Antibody mutations at an interface with ThiS

The target is the thiamine biosynthesis protein ThiS from Hyphomicrobiales: MHIHVNGKALDVAAATLAALLRELEYEDGAVATALNQIFVRKSDRGKTPLKEGDAVEILAPRQGG

The starting binder is an antibody Fv: VH: EVQLVQSGAEVKKPGESLKISCKGSGYTSPEDVIGWVRQMPGKGLEWMGIIDVEYSLERYSPSFQGQVTISADKSISTAYLQWSSLKASDTAMYYCAREEEESEDYSVLQYWGQGTLVTVSS VL: QSVLTQPPSVSGAPGQRVTISCTGSSSKIAARDDIHWYQQLPGTAPKLLIYGNNERASGVPDRFSGSKSGTSASLAITGLQSEDEADYYCQSNIKSQQITVFGGGTKLTVL

Structure prediction before any mutation:
């Protein structure tokens, strides 16, 4: 499946936003996410399907130290 | 202690703009997700939408999409609910609430503001 | 068309047990979507009462309990007291639509 993550084109196996975070090795509690510019809560990620051409934003706090 | 303090009651006329606020403090969690809930006089609770205050990412209920604007200023830990042109049918109590993610499985509205009464009449 | 249907009112005498139902629309609510409950005392903001179908929020007495079977949930109050007179709302997170919904609310009257 071909999608964009933080503006970069990726080919991913994940079918859901939660699976994408696992595939890209993000901690789900450490990030905020949006799909096609709309906020997706952590508790909604497991049932949020991805489709071809989707734009995903994965936002993490700066590691301050 | 977690606190949500909302701006004071408003009396407005139809067609006027309005922006009400919800200031949070006392959080122990890094997440700052604020939901807005409408309660019309004598009616039930209606979820309007949410915002992640840190990143200003919003989601609206389909019933409220295009009817209001939800925004935030993370520098003062404040979420806003805004109308460009009020209608008499906007008369209601408006609550903000902090959503807590208890697990990957659910979120709840754990902490509530005191409410802002908005009255729109000619 | 409420996605979550509650009776508009229930009543009971002090010391009795009452239940408040919350039934999900089968087209919108999956059997695994969790139900949460809120108490709204007159003139106040709602307060979280039960979460995850059956977990009591901090400070909630054990005479309040929740249960769920399929798309139907129930809030039970035993040892009914006059201070329990309030409006009660169920809430679900509809993950397939990524929205939150409340039931229409139930007014509990203590006789």

The site includes the target's strand residues Ala32, Ala34 and Leu59, a loop carrying Ile38, Phe39 and Arg41, and a largely polar stretch from Lys42 to Lys47. Binder residues are marked HC (heavy chain) or LC (light chain) and numbered sequentially along each chain. HC CDR2 covers the hydrophobic part of the site, while HC CDR3 and the LC loops face the charged part. Every structure and binding effect described here is computed, not measured.

Each design is made from, and compared with, the best one so far, called the working design.

1. What does HC p.Glu58Thr do? Result: It is predicted to be helpful and is kept. Both the old and new CDR2 residues form a backbone-to-backbone hydrogen bond with target Phe39, so the contacts do not explain the gain. Threonine favors extended backbones and may steady this pairing.

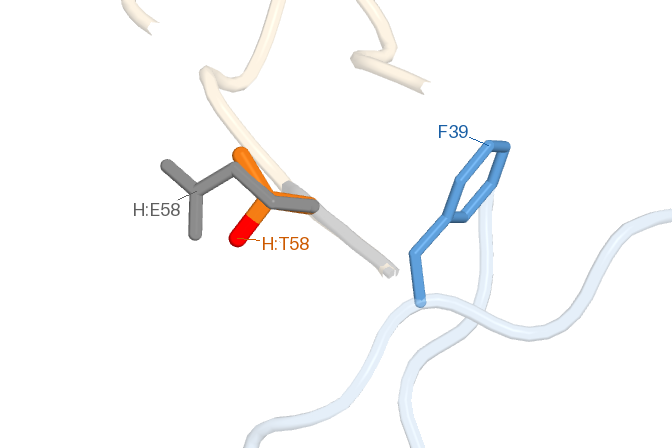
HC p.Glu58Thr beside target Phe39, with the old side chain gray, the new one orange and the target blue. Throughout, dashed lines are the polar contacts of just the one model drawn; the text counts only contacts that most of the models share.

2. How do HC p.Asp105Leu and LC p.Gln98Ser fare together? Result: The design is more likely to bind, by the model, and both mutations carry forward. HC residue 105 only grazes the target before and after. LC Ser98 rests against target Asp44, as glutamine did, but adds a hydrogen bond to it and bonds to the backbone of target Arg41. Nearby, HC Ser107 and the LC Ile99 backbone gain contact with that arginine, while HC Arg59 loses a bond to the target Phe39 backbone. A closer polar fit may help, though neither mutation is tested alone.

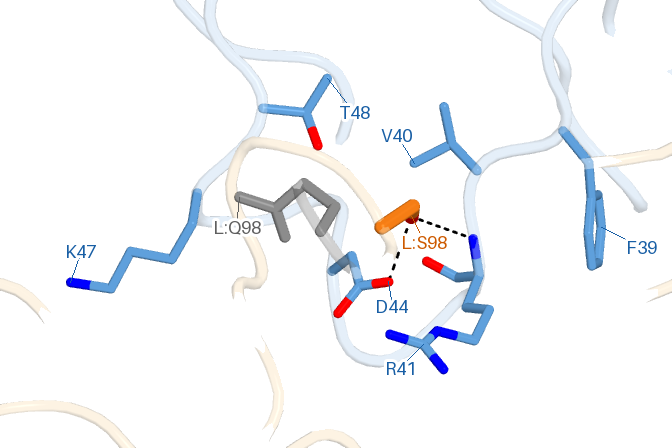
LC p.Gln98Ser near target Arg41, Asp44 and Thr48.

3. What follows from HC p.Ile50Glu with LC p.Asn93Met? Result: The pair is predicted to be very harmful and is dropped. HC Ile50 lies against target Phe39 and Arg41, whereas LC Asn93 hardly reaches that arginine. The mutant cannot be placed reliably, so its contacts are unknown. Burying a charge beside an aromatic ring is a plausible cause, but the methionine may contribute.

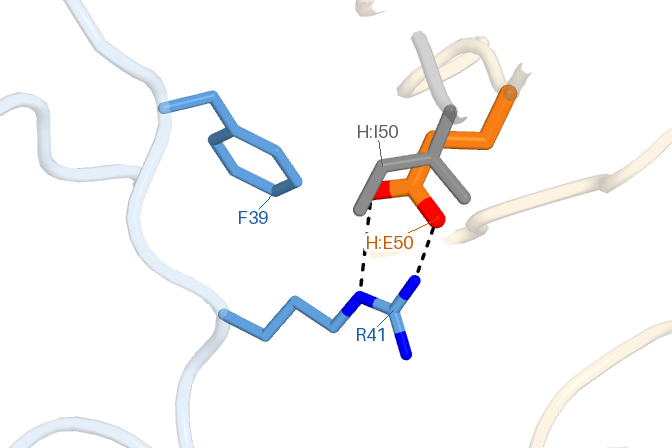
HC p.Ile50Glu with target Phe39 and Arg41.

4. How does HC p.Leu57Gly compare? Result: By the model, this design is far less likely to bind, so leucine stays. HC Leu57 nestles among target Ala34, Phe39 and Leu59. With glycine, no dependable complex emerges. Removing the side chain probably leaves this hydrophobic patch uncovered and may also loosen the loop.

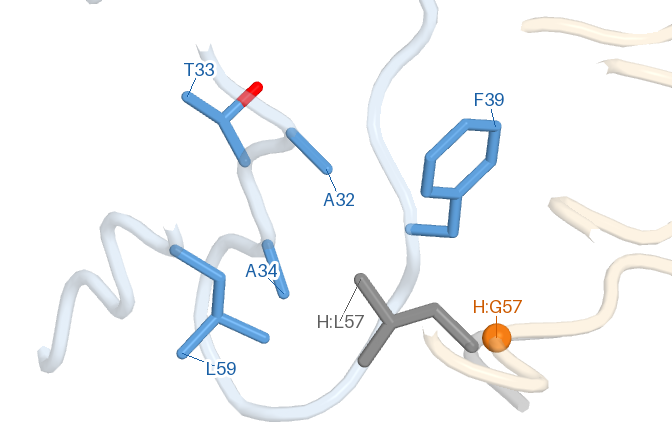
HC p.Leu57Gly facing target Ala34, Phe39 and Leu59.

5. What about HC p.Tyr106Ile with LC p.Arg32Asp? Result: Together they are predicted to be helpful, and both join the working design. HC residue 106 merely brushes target Ser43 in either form. LC Arg32 had no lasting contact, whereas aspartate forms a salt bridge with target Lys47, as LC Asp33 now does too. HC Ser107 and LC Ser98 give up some contacts. Removing a positive charge near a lysine may explain the gain, although the two mutations cannot be separated here.

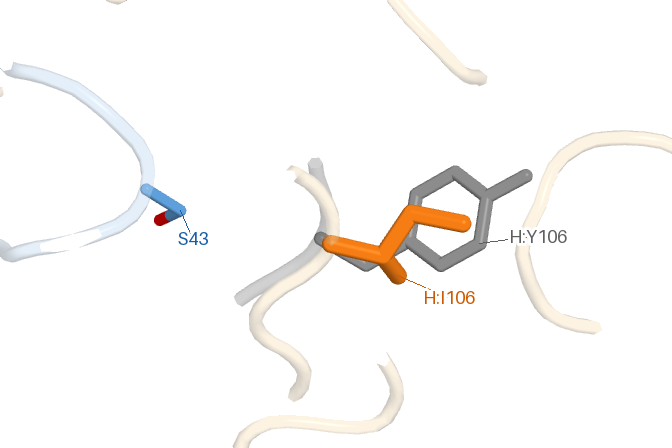
HC p.Tyr106Ile beside target Ser43.

6. What is the effect of HC p.Arg59Tyr? Result: It is predicted to be strongly harmful and is rejected. Both side chains lean on target Ile38. Elsewhere, target Arg41 loses its bond to the LC Ile99 backbone and gains packing from HC Glu99. The rigid ring may shift the interface, but the local contacts do not account for so large a loss.

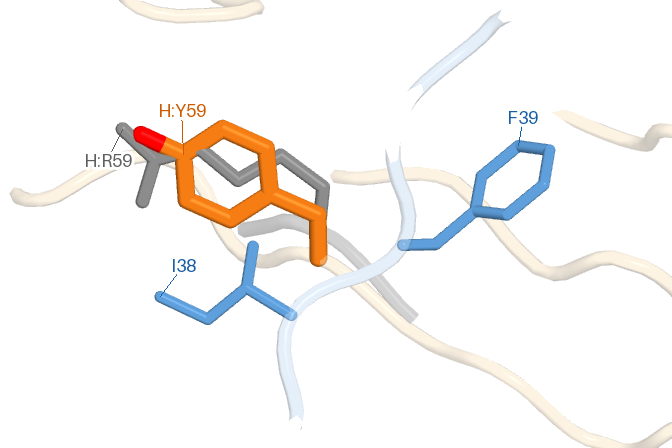
HC p.Arg59Tyr with target Ile38 and Phe39.

7. How does the design respond to HC p.Glu101Gln plus HC p.Ile106Tyr? Result: It is about as likely to bind, by the model, and neither mutation is kept. HC Gln101 still lies against target Lys42 and adds hydrogen bonds to that residue's backbone and to target Ser43. The restored tyrosine only skims that serine. New hydrogen bonds may gain little when they replace bonds to water.

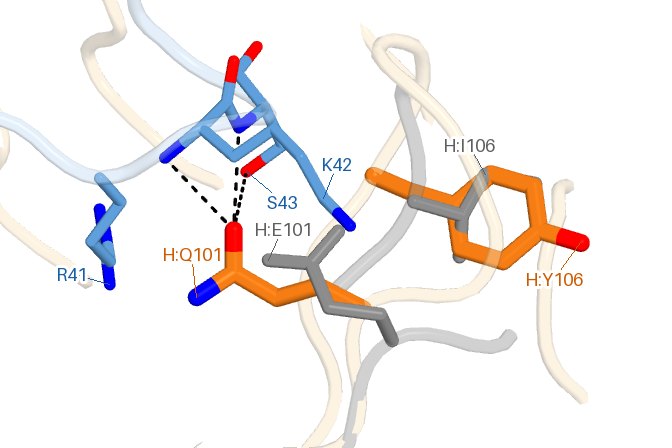
HC p.Glu101Gln and HC p.Ile106Tyr near target Arg41, Lys42 and Ser43.

8. What happens with LC p.Ser96Glu? Result: The mutation is predicted to be harmless but offers no advantage, so serine stays. Serine scarcely reaches target Lys47 and Pro49. Glutamate settles against the lysine without forming a salt bridge, which may be why the opposite charge adds little.

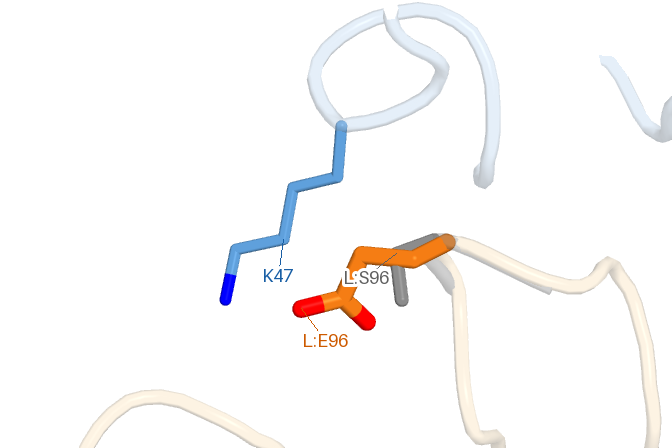
LC p.Ser96Glu beside target Lys47.

9. Where do HC p.Glu31Asp and LC p.Ser98Asn lead? Result: Their predicted effect is neutral, and the working design stands. The shorter acid keeps the salt bridge to target Lys42. LC residue 98 trades its hydrogen bond with target Asp44 for packing against target Val40. LC Asn93 gains a bond to target Arg41, while LC Asp33 loses its bridge to target Lys47. These exchanges may roughly cancel.

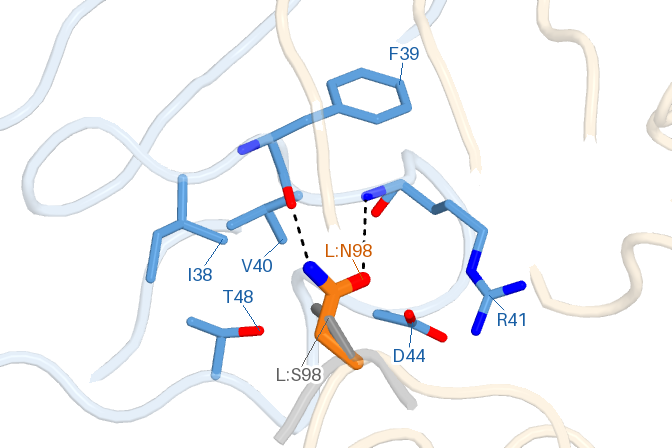
LC p.Ser98Asn among target Val40, Arg41 and Asp44.

10. What comes of HC p.Glu101Tyr with LC p.Asp32Trp? Result: The combination is predicted to be harmless, without a gain, and is not adopted. Tyrosine keeps the contact with target Lys42, bonds to its backbone and also meets target Ser43. Tryptophan forfeits the bridge to target Lys47 and finds no stable partner. Either that bridge is dispensable or the added contacts offset its loss.

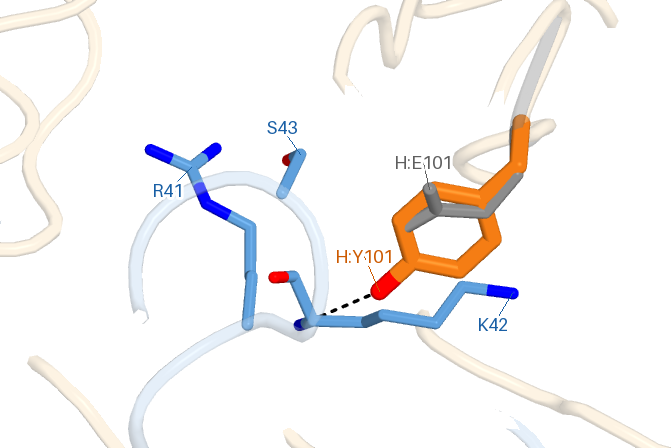
HC p.Glu101Tyr with target Arg41, Lys42 and Ser43.

11. How does HC p.Glu99Met fare? Result: The design becomes much less likely to bind, by the model, and is discarded. Glutamate in this CDR3 position forms a salt bridge with target Arg41, whereas methionine only rests against it. Contacts gained elsewhere do not compensate, suggesting that the arginine needs a countercharge here.

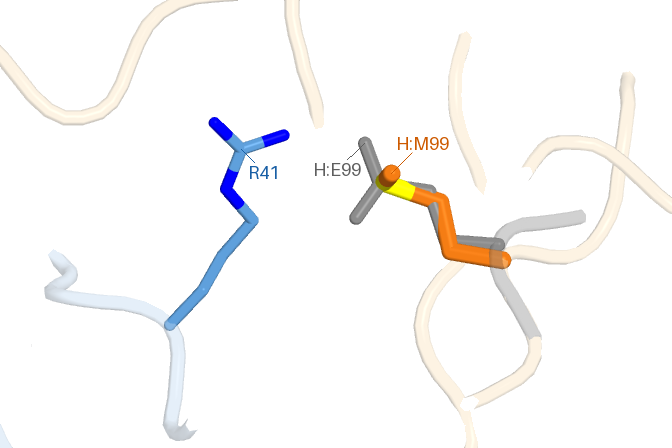
HC p.Glu99Met beside target Arg41.

12. What does LC p.Ser96Asn do? Result: It is predicted to be very harmful, so serine remains. Serine's faint contact with the target disappears. Neighboring LC Lys95 also leaves target Asp44 and Lys47, and the LC Ile99 backbone loses its bond to target Arg41. Because the larger glutamate is tolerated, size is an unlikely cause; asparagine may instead alter the shape of LC CDR3.

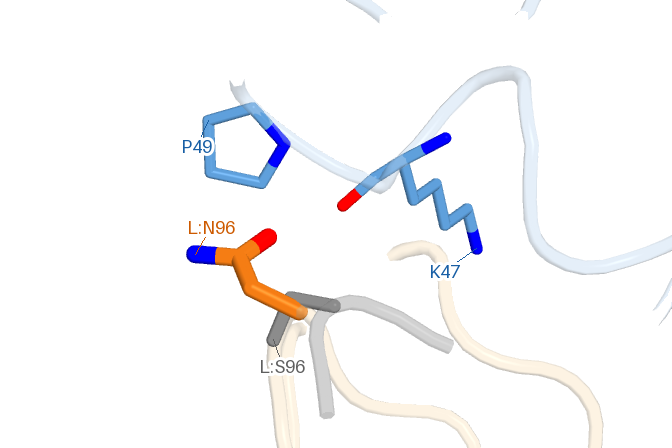
LC p.Ser96Asn near target Lys47 and Pro49.

13. What if HC p.Leu57Phe accompanies LC p.Ser98Ile? Result: By the model, binding is far less likely, and both are rejected. Leucine fits against target Ala34, Phe39 and Leu59, and serine bonds to target Asp44. The mutant's placement is too uncertain to assign contacts. Phenylalanine may crowd the patch, and the isoleucine side chain cannot hydrogen bond, so either could be responsible.

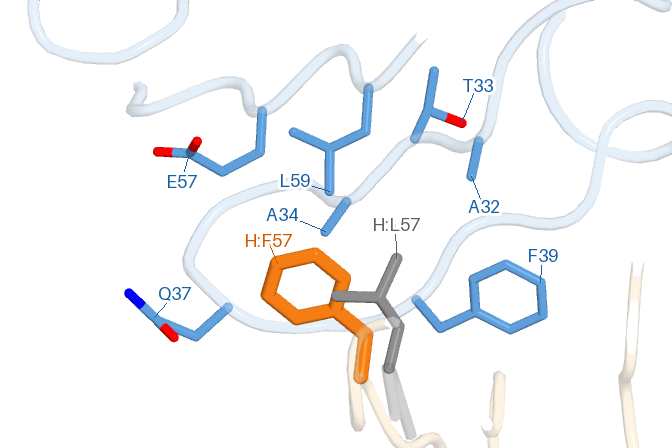
HC p.Leu57Phe facing target Ala34, Phe39 and Leu59.

14. How does HC p.Glu31His compare? Result: Predicted binding is essentially unchanged, and glutamate stays. This CDR1 residue exchanges a salt bridge with target Lys42 for a hydrogen bond to the target Gly29 backbone, while LC Asn93 gains a bond to target Arg41. The bridge therefore appears replaceable.

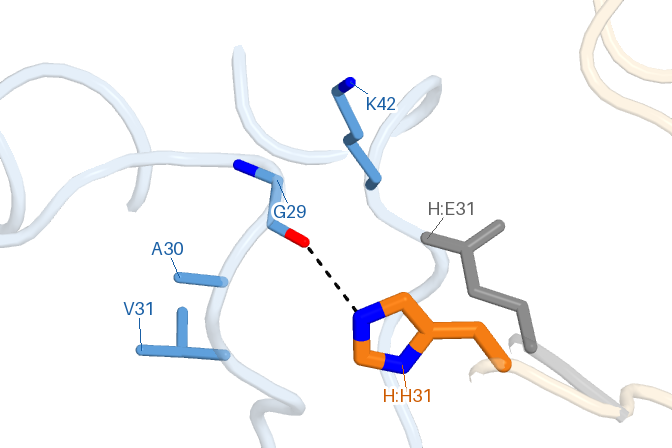
HC p.Glu31His near target Gly29 and Lys42.

15. What follows from HC p.Val33Ile with LC p.Asn93Glu? Result: The pair is predicted to be severely harmful and is dropped. Isoleucine touches target Phe39, as valine does. LC residue 93, previously marginal, now forms salt bridges with target Arg41 and Lys47 but sits close to the negative target Asp44. HC Glu31 and LC Asp32 lose their own bridges. Charge repulsion or crowding by isoleucine could outweigh the new attractions.

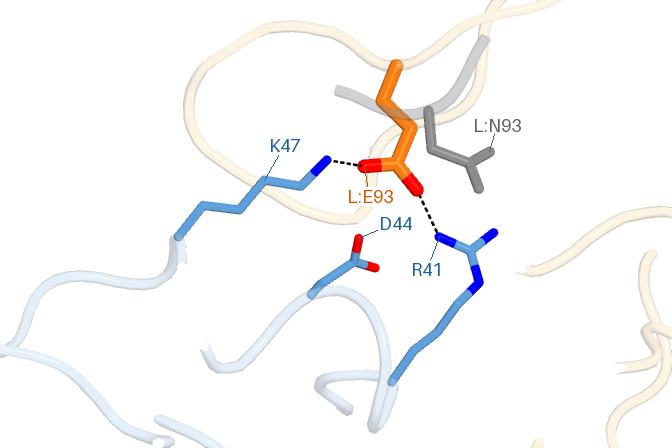
LC p.Asn93Glu among target Arg41, Asp44 and Lys47.

The best overall is design 5, which is far more likely to bind than the start, by the model. It carries HC p.Glu58Thr, HC p.Asp105Leu, HC p.Tyr106Ile, LC p.Arg32Asp and LC p.Gln98Ser.

Its sequence is: VH: EVQLVQSGAEVKKPGESLKISCKGSGYTSPEDVIGWVRQMPGKGLEWMGIIDVEYSLTRYSPSFQGQVTISADKSISTAYLQWSSLKASDTAMYYCAREEEESELISVLQYWGQGTLVTVSS VL: QSVLTQPPSVSGAPGQRVTISCTGSSSKIAADDDIHWYQQLPGTAPKLLIYGNNERASGVPDRFSGSKSGTSASLAITGLQSEDEADYYCQSNIKSQSITVFGGGTKLTVL

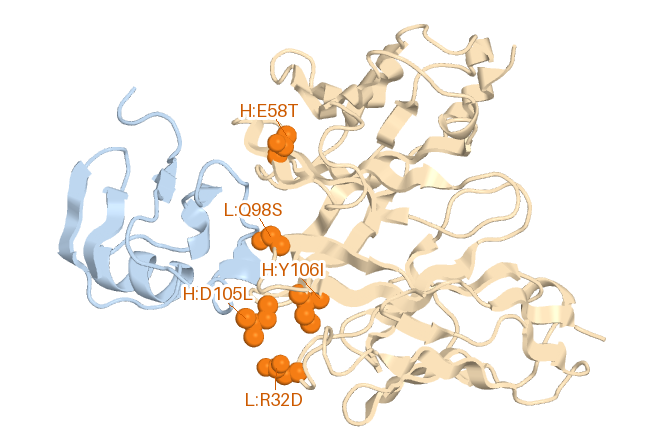
The whole final complex, with the target pale blue, the binder pale orange and side chains that differ from the start as orange spheres.

Against ThiS, the predictions favor a fitted hydrophobic surface over target Phe39 and the adjoining strands, supplied by HC Val33, Ile50, Tyr55 and Leu57, with HC Thr58 pairing backbone to backbone. They also favor arginine at HC 59 beside target Ile38 and an acid at HC 99 opposite target Arg41. With less certainty, because the mutations come in pairs, they favor a small polar residue at LC 98 near target Asp44 and aspartate over arginine at LC 32 near target Lys47. HC 31, 101 and 106 appear more permissive.

The predictions argue against glycine at HC 57, tyrosine at HC 59, methionine at HC 99 and asparagine at LC 96. Paired mutations also cast suspicion on a charge at HC 50, extra bulk at HC 57 and an acid at LC 93 close to target Asp44.